A nanobody against a Sphingomonadaceae transcriptional regulator

The surface covered by the binder consisted mostly of loops, with a small helical portion, and mixed prolines with charged and polar side chains. It belonged to a transcriptional regulator from Sphingomonadaceae, possibly one domain of the full protein. All structures and outcomes described here were predictions from a structural model, and none was verified by experiment.

The target sequence was: MVLHCQSDSALAQAIRKAGSQVAFGRIVGKRQSVIHDWLRKERPLPSELVFVVEAATGISRHDLRPDIYPRDVQNPPAEAANSDQSGAA

The starting binder, a nanobody of 121 residues, was: QVQLVESGGGLVQAGGSLRLSCAASGRTISGDDLGWFRQAPGKEREFVAVVYSSDGSADYAHSVKGRFTISRDNAKNTVYLQMNSLKPEDTAVYYCAVIHRLGRNDVEFYWGQGTQVTVSS

Backbone model:
Amino acid sequence: MVLHCQSDSALAQAIRKAGSQVAFGRIVGKRQSVIHDWLRKERPLPSELVFVVEAATGISRHDLRPDIYPRDVQNPPAEAANSDQSGAA
Amino acid sequence: QVQLVESGGGLVQAGGSLRLSCAASGRTISGDDLGWFRQAPGKEREFVAVVYSSDGSADYAHSVKGRFTISRDNAKNTVYLQMNSLKPEDTAVYYCAVIHRLGRNDVEFYWGQGTQVTVSS
């Protein structure tokens, strides 16, 4: 219980939605000890599991792995566009 | 501030290989996660690969596993993407990214301008 007390992480939220670390492990095909290790070491959810977890829990891929699923990108679609200097507001 | 310049893109036959490079300037990127993303015309930008600053481990999109390898050279402030066994569906503009950690689940992206990779059948 104490080892995953950070409720602000998307992984912790997904495990709560699944009901337990064991139940979450069944969803992702991993033993509970692996799930415990991910929480304790703050490891990112492996990228191949993101869609499975999103589908099972409703936790957005953008929250589960914000480092690989950015919500908004600043660049336009891949077309011949002028290179702008940074678009920071 | 960080500025990223990709290079190494081009036209290649299916089954061929390319190596992309991304040189960073303006600051050292050894403390940041580094990634490659791609965007085909009319599609959303998608994750390709990431390499972590903490332990140098990597993660890959399912569609490129076993064919692409991301690596970093902190001494040269550079990230690479080795692309083997290229397929026409790999055709896209490839973007290098610095993934800067702002908090536990909060990151900021700094993007390069992209390099075109075109794989003909």

Residues were numbered sequentially along each chain, without an antibody numbering scheme. Each candidate carried one change in the binder and was compared with the template, the best design up to that point. The starting template had no reliable placement on the target, so no contacts could be assigned to its residues.

The first candidate carried Tyr52Pro, in the binder's second complementarity-determining loop (CDR2). Its complex was predicted to be looser than the template's. Proline removed an aromatic ring and restricted the backbone, but with neither design reliably placed, the cause remained open.

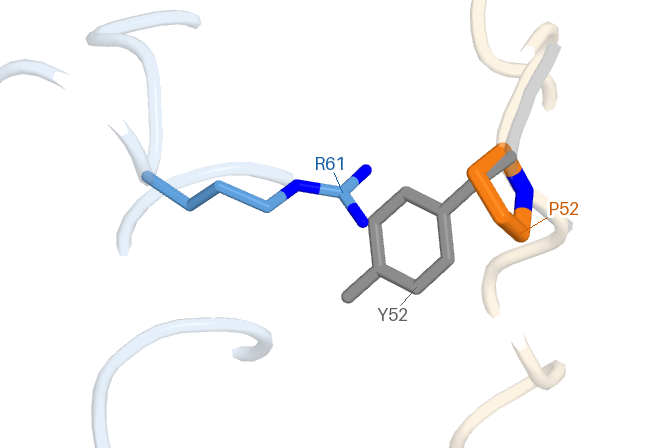
Tyr52Pro near target Arg61, with the old binder laid onto the new pose, the old side chain in gray, the new one in orange and target residues in blue. Each close-up shows one of several predicted models, with close polar atoms joined by dashes; the description keeps to bonds found in a majority of the models.

Phe109Leu exchanged an aromatic ring in CDR3 for a branched aliphatic group. The change weakened predicted affinity. The placement stayed uncertain, and hydrophobic character alone seemed not to replace the ring.

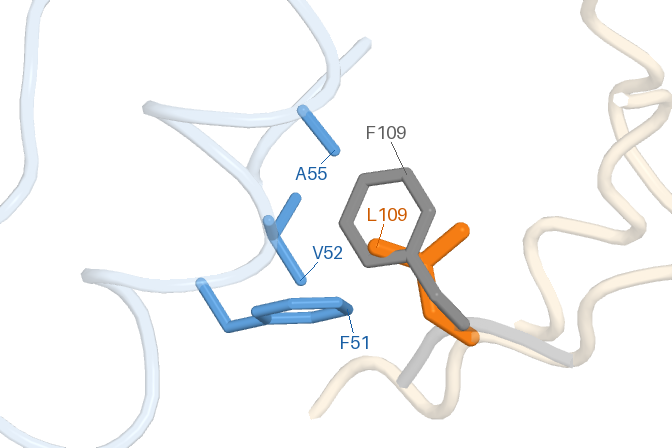
Phe109Leu near target Phe51, Val52 and Ala55, with the old binder laid onto the new pose.

Asn105Asp turned a neutral CDR3 amide into a carboxylate of similar shape. Modelled recognition of the target was poorer. No dependable contacts emerged to show why the added charge was unfavorable.

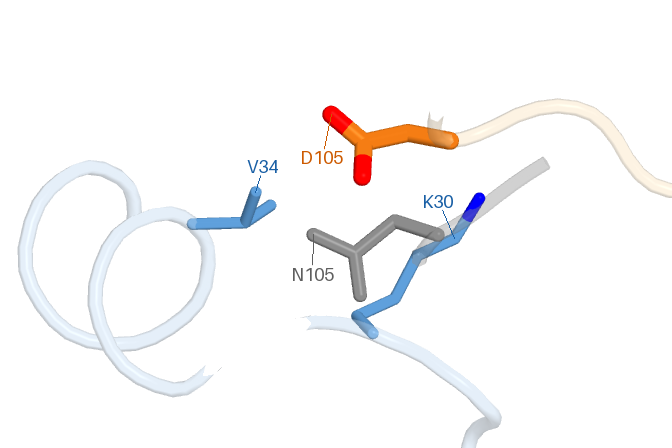
Asn105Asp near target Lys30 and Val34, with the old binder laid onto the new pose.

Ile99Lys replaced a hydrophobic side chain near the start of CDR3 with a long, positive one. The prediction was for reduced binding. Sheltering a charge from water is costly, though the unsettled pose could not show whether that applied here.

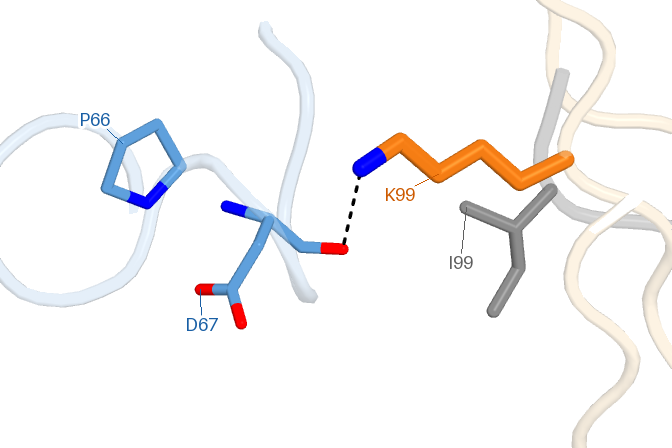
Ile99Lys near target Pro66 and Asp67, with the old binder laid onto the new pose.

Tyr52Phe kept the CDR2 ring and removed only its hydroxyl. Computed affinity was compromised. The binder again lacked a firm placement, but the comparison suggested a role for the hydroxyl itself.

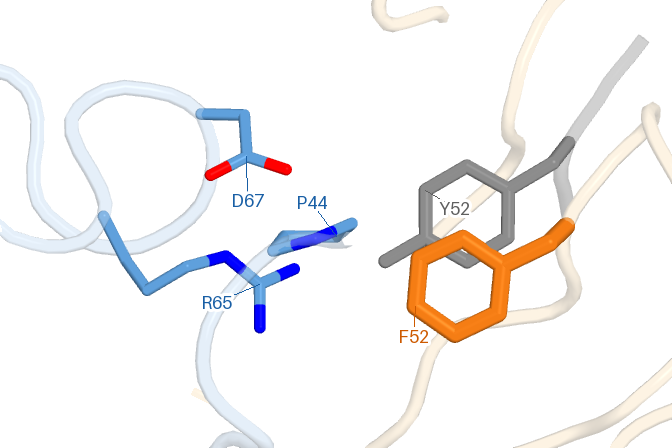
Tyr52Phe with target Pro44, Arg65 and Asp67.

Phe109Met put a flexible, sulfur-containing chain in place of the CDR3 ring. The expected consequence was worse binding. As with leucine, no reliable pose appeared, and a flat ring may have suited the position better.

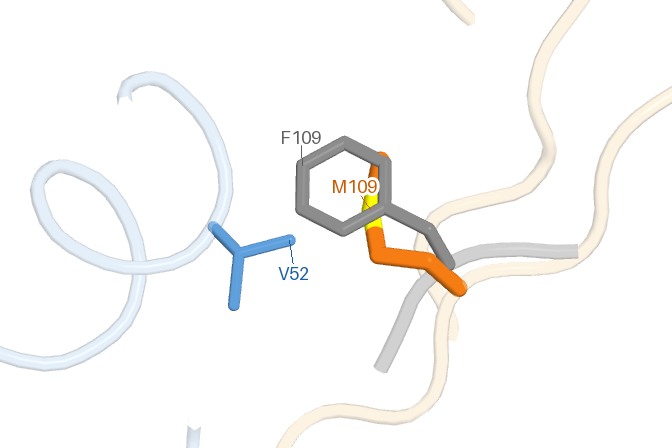
Phe109Met near target Val52, with the old binder laid onto the new pose.

Val107Thr swapped one methyl group in CDR3 for a hydroxyl. The resulting complex was predicted to be looser. Since the shape changed little, polarity was a plausible cause, although there were no trustworthy contacts to support it.

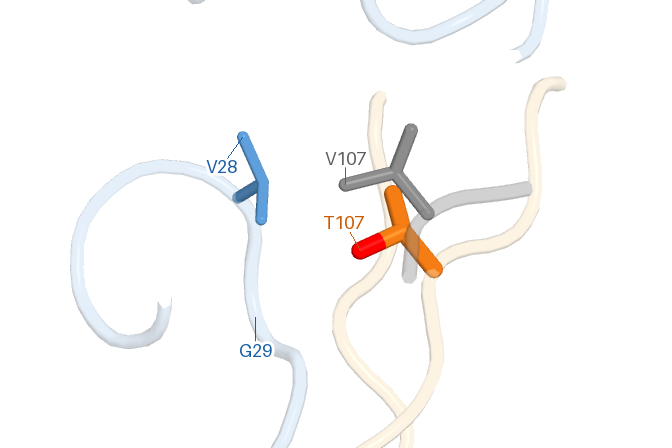
Val107Thr near target Val28 and Gly29, with the old binder laid onto the new pose.

Tyr52Asp substituted a short acid for the CDR2 tyrosine. This lowered predicted affinity and left the placement unresolved. Taken with proline and phenylalanine, it suggested that the position preferred ring and hydroxyl together.

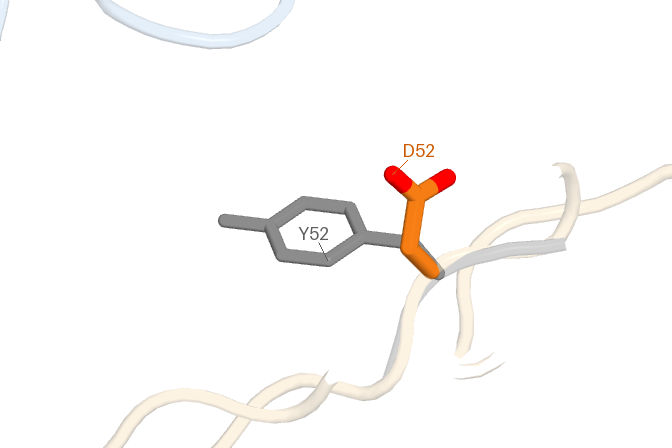
Tyr52Asp, with the old binder laid onto the new pose and no target residue close enough to be drawn.

Asp59Arg reversed a charge in CDR2 and lengthened the side chain. Recognition was computed to be poorer than with the template. Without a settled pose, the effects of charge and size could not be separated.

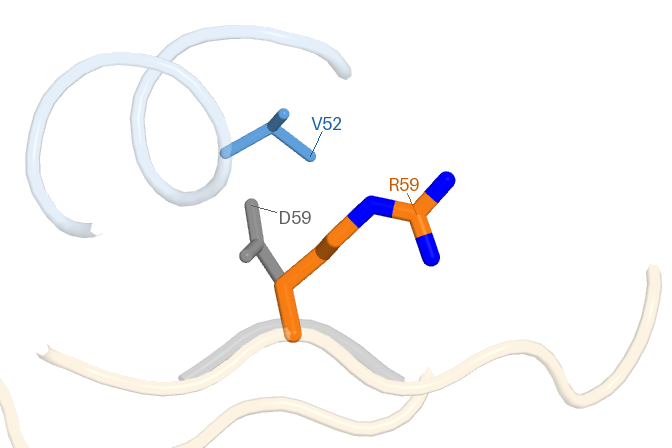
Asp59Arg near target Val52, with the old binder laid onto the new pose.

Asp59Glu kept the same charge and extended it by one methylene. It made little difference to predicted binding, and the starting template was retained. The pose was still doubtful, but the contrast with arginine hinted that an acid suited this position.

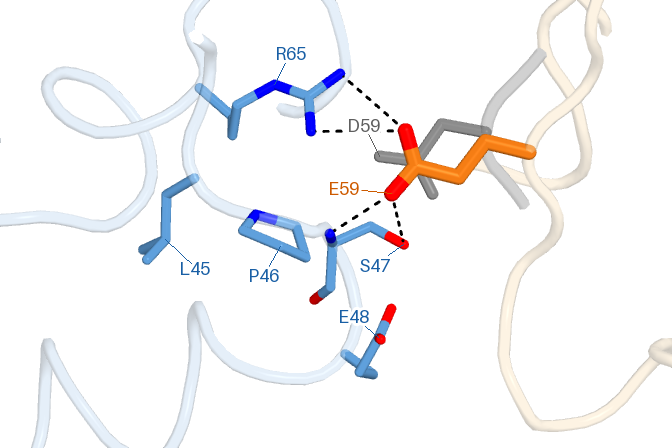
Asp59Glu with target Leu45, Pro46, Ser47, Glu48 and Arg65.

Glu108Gln neutralized a CDR3 carboxylate that had no assignable partner. Predicted affinity improved, and the candidate became the template. The binder now had a credible placement, with Gln108 resting against target Pro76. A neutral amide is cheaper than a carboxylate to draw partly out of water, which may have eased its approach to the nonpolar proline ring.

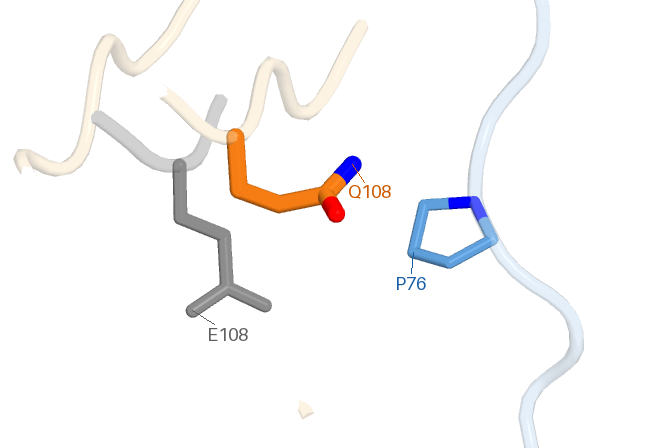
Glu108Gln with target Pro76.

Tyr110Lys changed a CDR3 residue that, in the new template, also lay against target Pro76. Modelled binding worsened greatly, and the reliable placement was lost. Aromatic faces stack well on proline, and a flexible, charged lysine probably offered no equivalent surface.

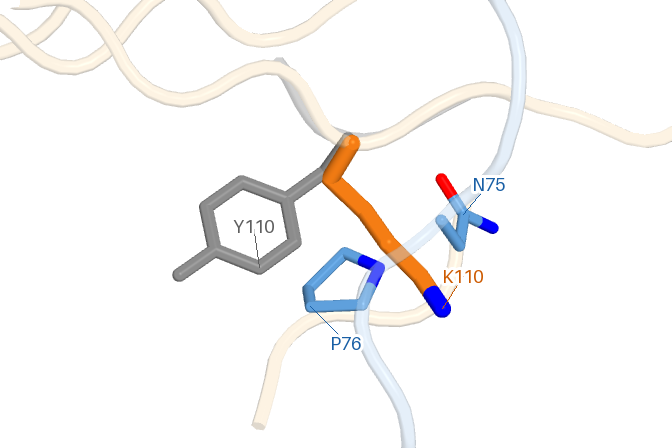
Tyr110Lys near target Asn75 and Pro76, with the variant laid onto the template's pose.

Tyr110His offered target Pro76 a smaller, more polar ring in place of the tyrosine. The complex was predicted to be looser, and its pose became uncertain. The penalty was milder than for lysine, as might be expected if the imidazole preserved part of the stacking.

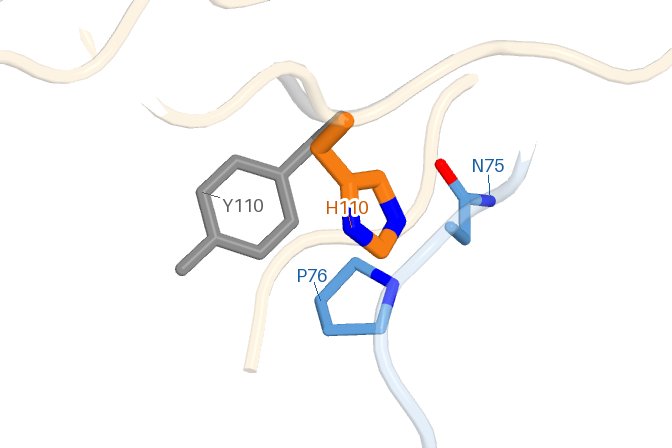
Tyr110His near target Asn75 and Pro76, with the variant laid onto the template's pose.

Asp59Ser removed the CDR2 carboxylate, which had formed a hydrogen bond to target Ser47 and a salt bridge with target Arg65. Predicted affinity fell sharply, and no dependable pose remained. Serine could still make hydrogen bonds but not an ion pair. A need for negative charge would also fit the earlier tolerance of glutamate and the penalty for arginine.

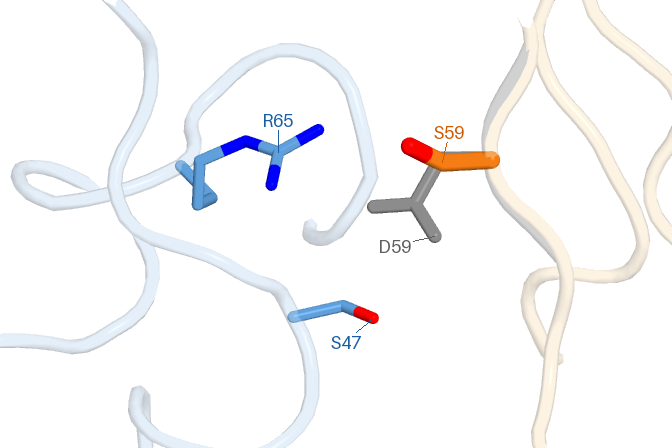
Asp59Ser near target Ser47 and Arg65, with the variant laid onto the template's pose.

Val107Thr was then tried in the Gln108 template, where the valine sat against target Pro66. Modelled recognition was far poorer, and the binder lost its defined position. A hydroxyl facing the proline ring would probably give up water without gaining a hydrogen-bond partner.

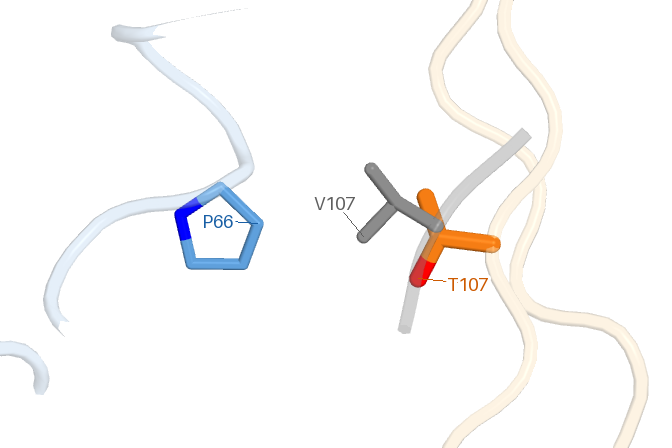
Val107Thr near target Pro66, with the variant laid onto the template's pose.

Val107Ile added one carbon to the same side chain beside target Pro66. The prediction was for enhanced binding, and this candidate became the template, keeping Gln108. Ile107 touched both Pro66 and Asp67 of the target. Elsewhere, binder Asp59 gained packing against target Ser47, and salt bridges appeared between binder Lys65 and target Glu48 and between binder Arg101 and target Asp67. Binder Phe37 lost its contact with target Pro70. The larger nonpolar group probably filled the space better, though the wider adjustment may have contributed.

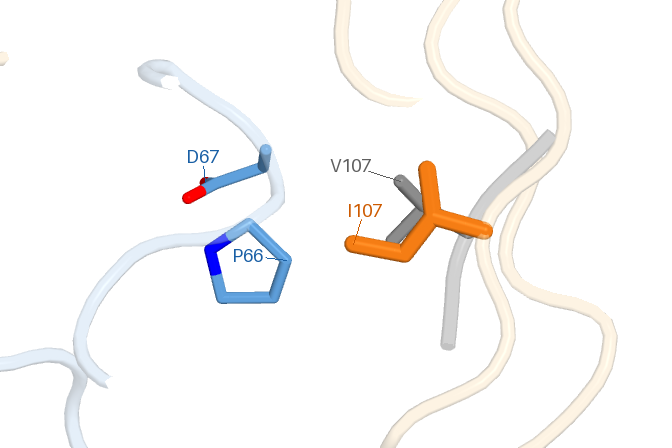
Val107Ile with target Pro66 and Asp67.

Tyr110Gln replaced the ring lying on target Pro76 with a neutral amide. Computed affinity was severely compromised, and the placement became unreliable. Because glutamine carried no charge, the loss of aromatic surface was the simplest explanation common to it and lysine.

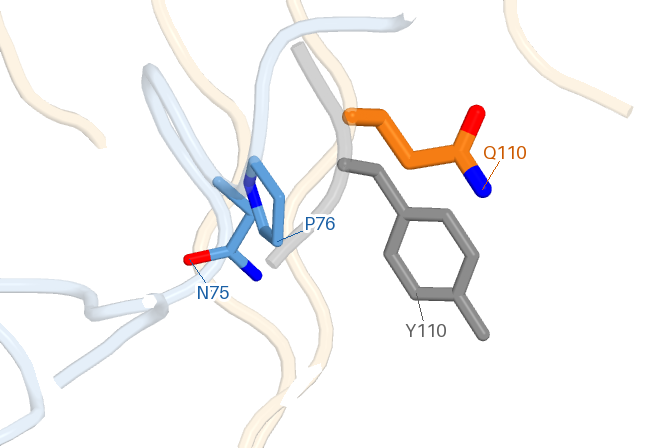
Tyr110Gln with target Asn75 and Pro76.

Tyr52Ala cut back the CDR2 tyrosine, which in this template leaned on target Pro44 and formed a hydrogen bond to target Arg65. Binding was expected to be much worse, and no firm pose survived. A methyl group could presumably supply neither interaction, and none of the earlier replacements had offered both ring and hydroxyl.

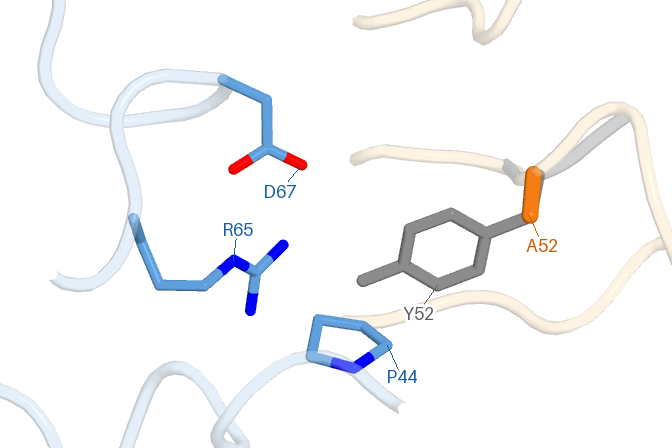
Tyr52Ala near target Pro44, Arg65 and Asp67, with the variant laid onto the template's pose.

Phe109His altered the CDR3 ring that packed against target Asp67 and Pro70. The complex was predicted to be tighter, and the change was kept. His109 preserved both contacts and added a hydrogen bond to the backbone of target Asp67. Histidine apparently combined the flat shape that leucine and methionine lacked with a polar group that phenylalanine could not provide.

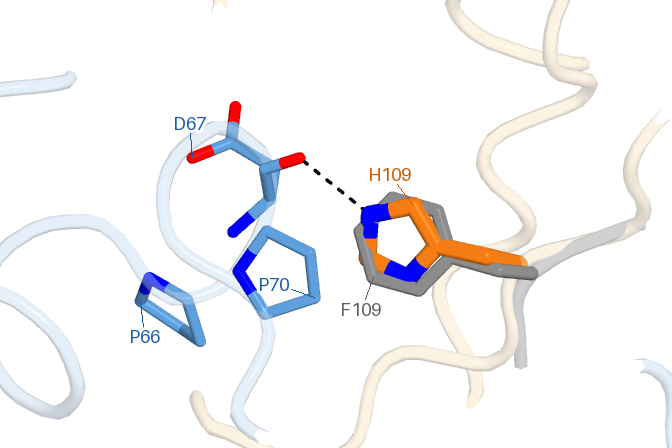
Phe109His with target Pro66, Asp67 and Pro70.

That candidate was the best overall, carrying Val107Ile, Glu108Gln and Phe109His. Its predicted binding was far better than that of the starting design, although its interface was modelled with only moderate confidence.

Its sequence was: QVQLVESGGGLVQAGGSLRLSCAASGRTISGDDLGWFRQAPGKEREFVAVVYSSDGSADYAHSVKGRFTISRDNAKNTVYLQMNSLKPEDTAVYYCAVIHRLGRNDIQHYWGQGTQVTVSS

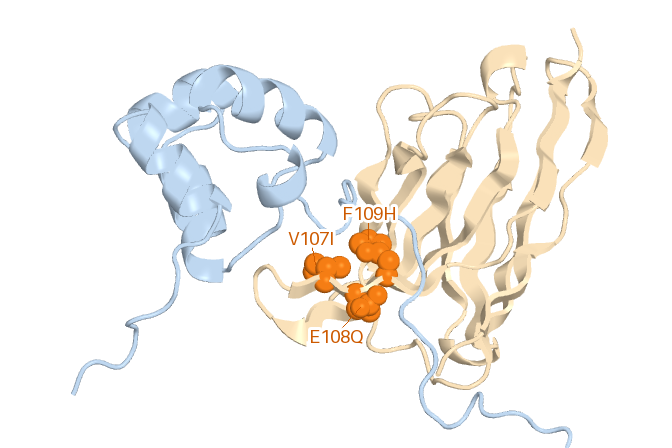
The whole final complex, with the target in pale blue, the binder in pale orange and the side chains that differ from the start as orange spheres.

The predictions favored a binder that covered the target's prolines and met nearby polar groups with matching partners. In CDR3, this meant a nonpolar isoleucine at 107 against target Pro66 and Asp67, a neutral glutamine at 108 and a tyrosine at 110 against target Pro76, and a hydrogen-bonding ring at 109 beside target Asp67 and Pro70. In CDR2, it meant a tyrosine at 52, spanning target Pro44 and Arg65, and an acid at 59, facing target Ser47 and Arg65.

Other modelled contacts were never tested by a change. Binder Phe37, Phe47 and Val50 gathered around target Ile68, while binder Trp111 lay along target Pro70, Val73 and Asn75. Binder Lys65 and Arg104 formed salt bridges with target Glu48 and Glu42, respectively, but the Arg101 bridge was absent from the final model. Binder Asp33 remained close to the like charge of target Asp67.

The predictions argued against a hydroxyl at binder position 107, a return to glutamate at 108, giving up the acid at 59, and every replacement tried for Tyr52 or Tyr110. On weaker evidence, gathered before the binder had a reliable placement, they also disfavored lysine at 99, aspartate at 105 and non-aromatic side chains at 109.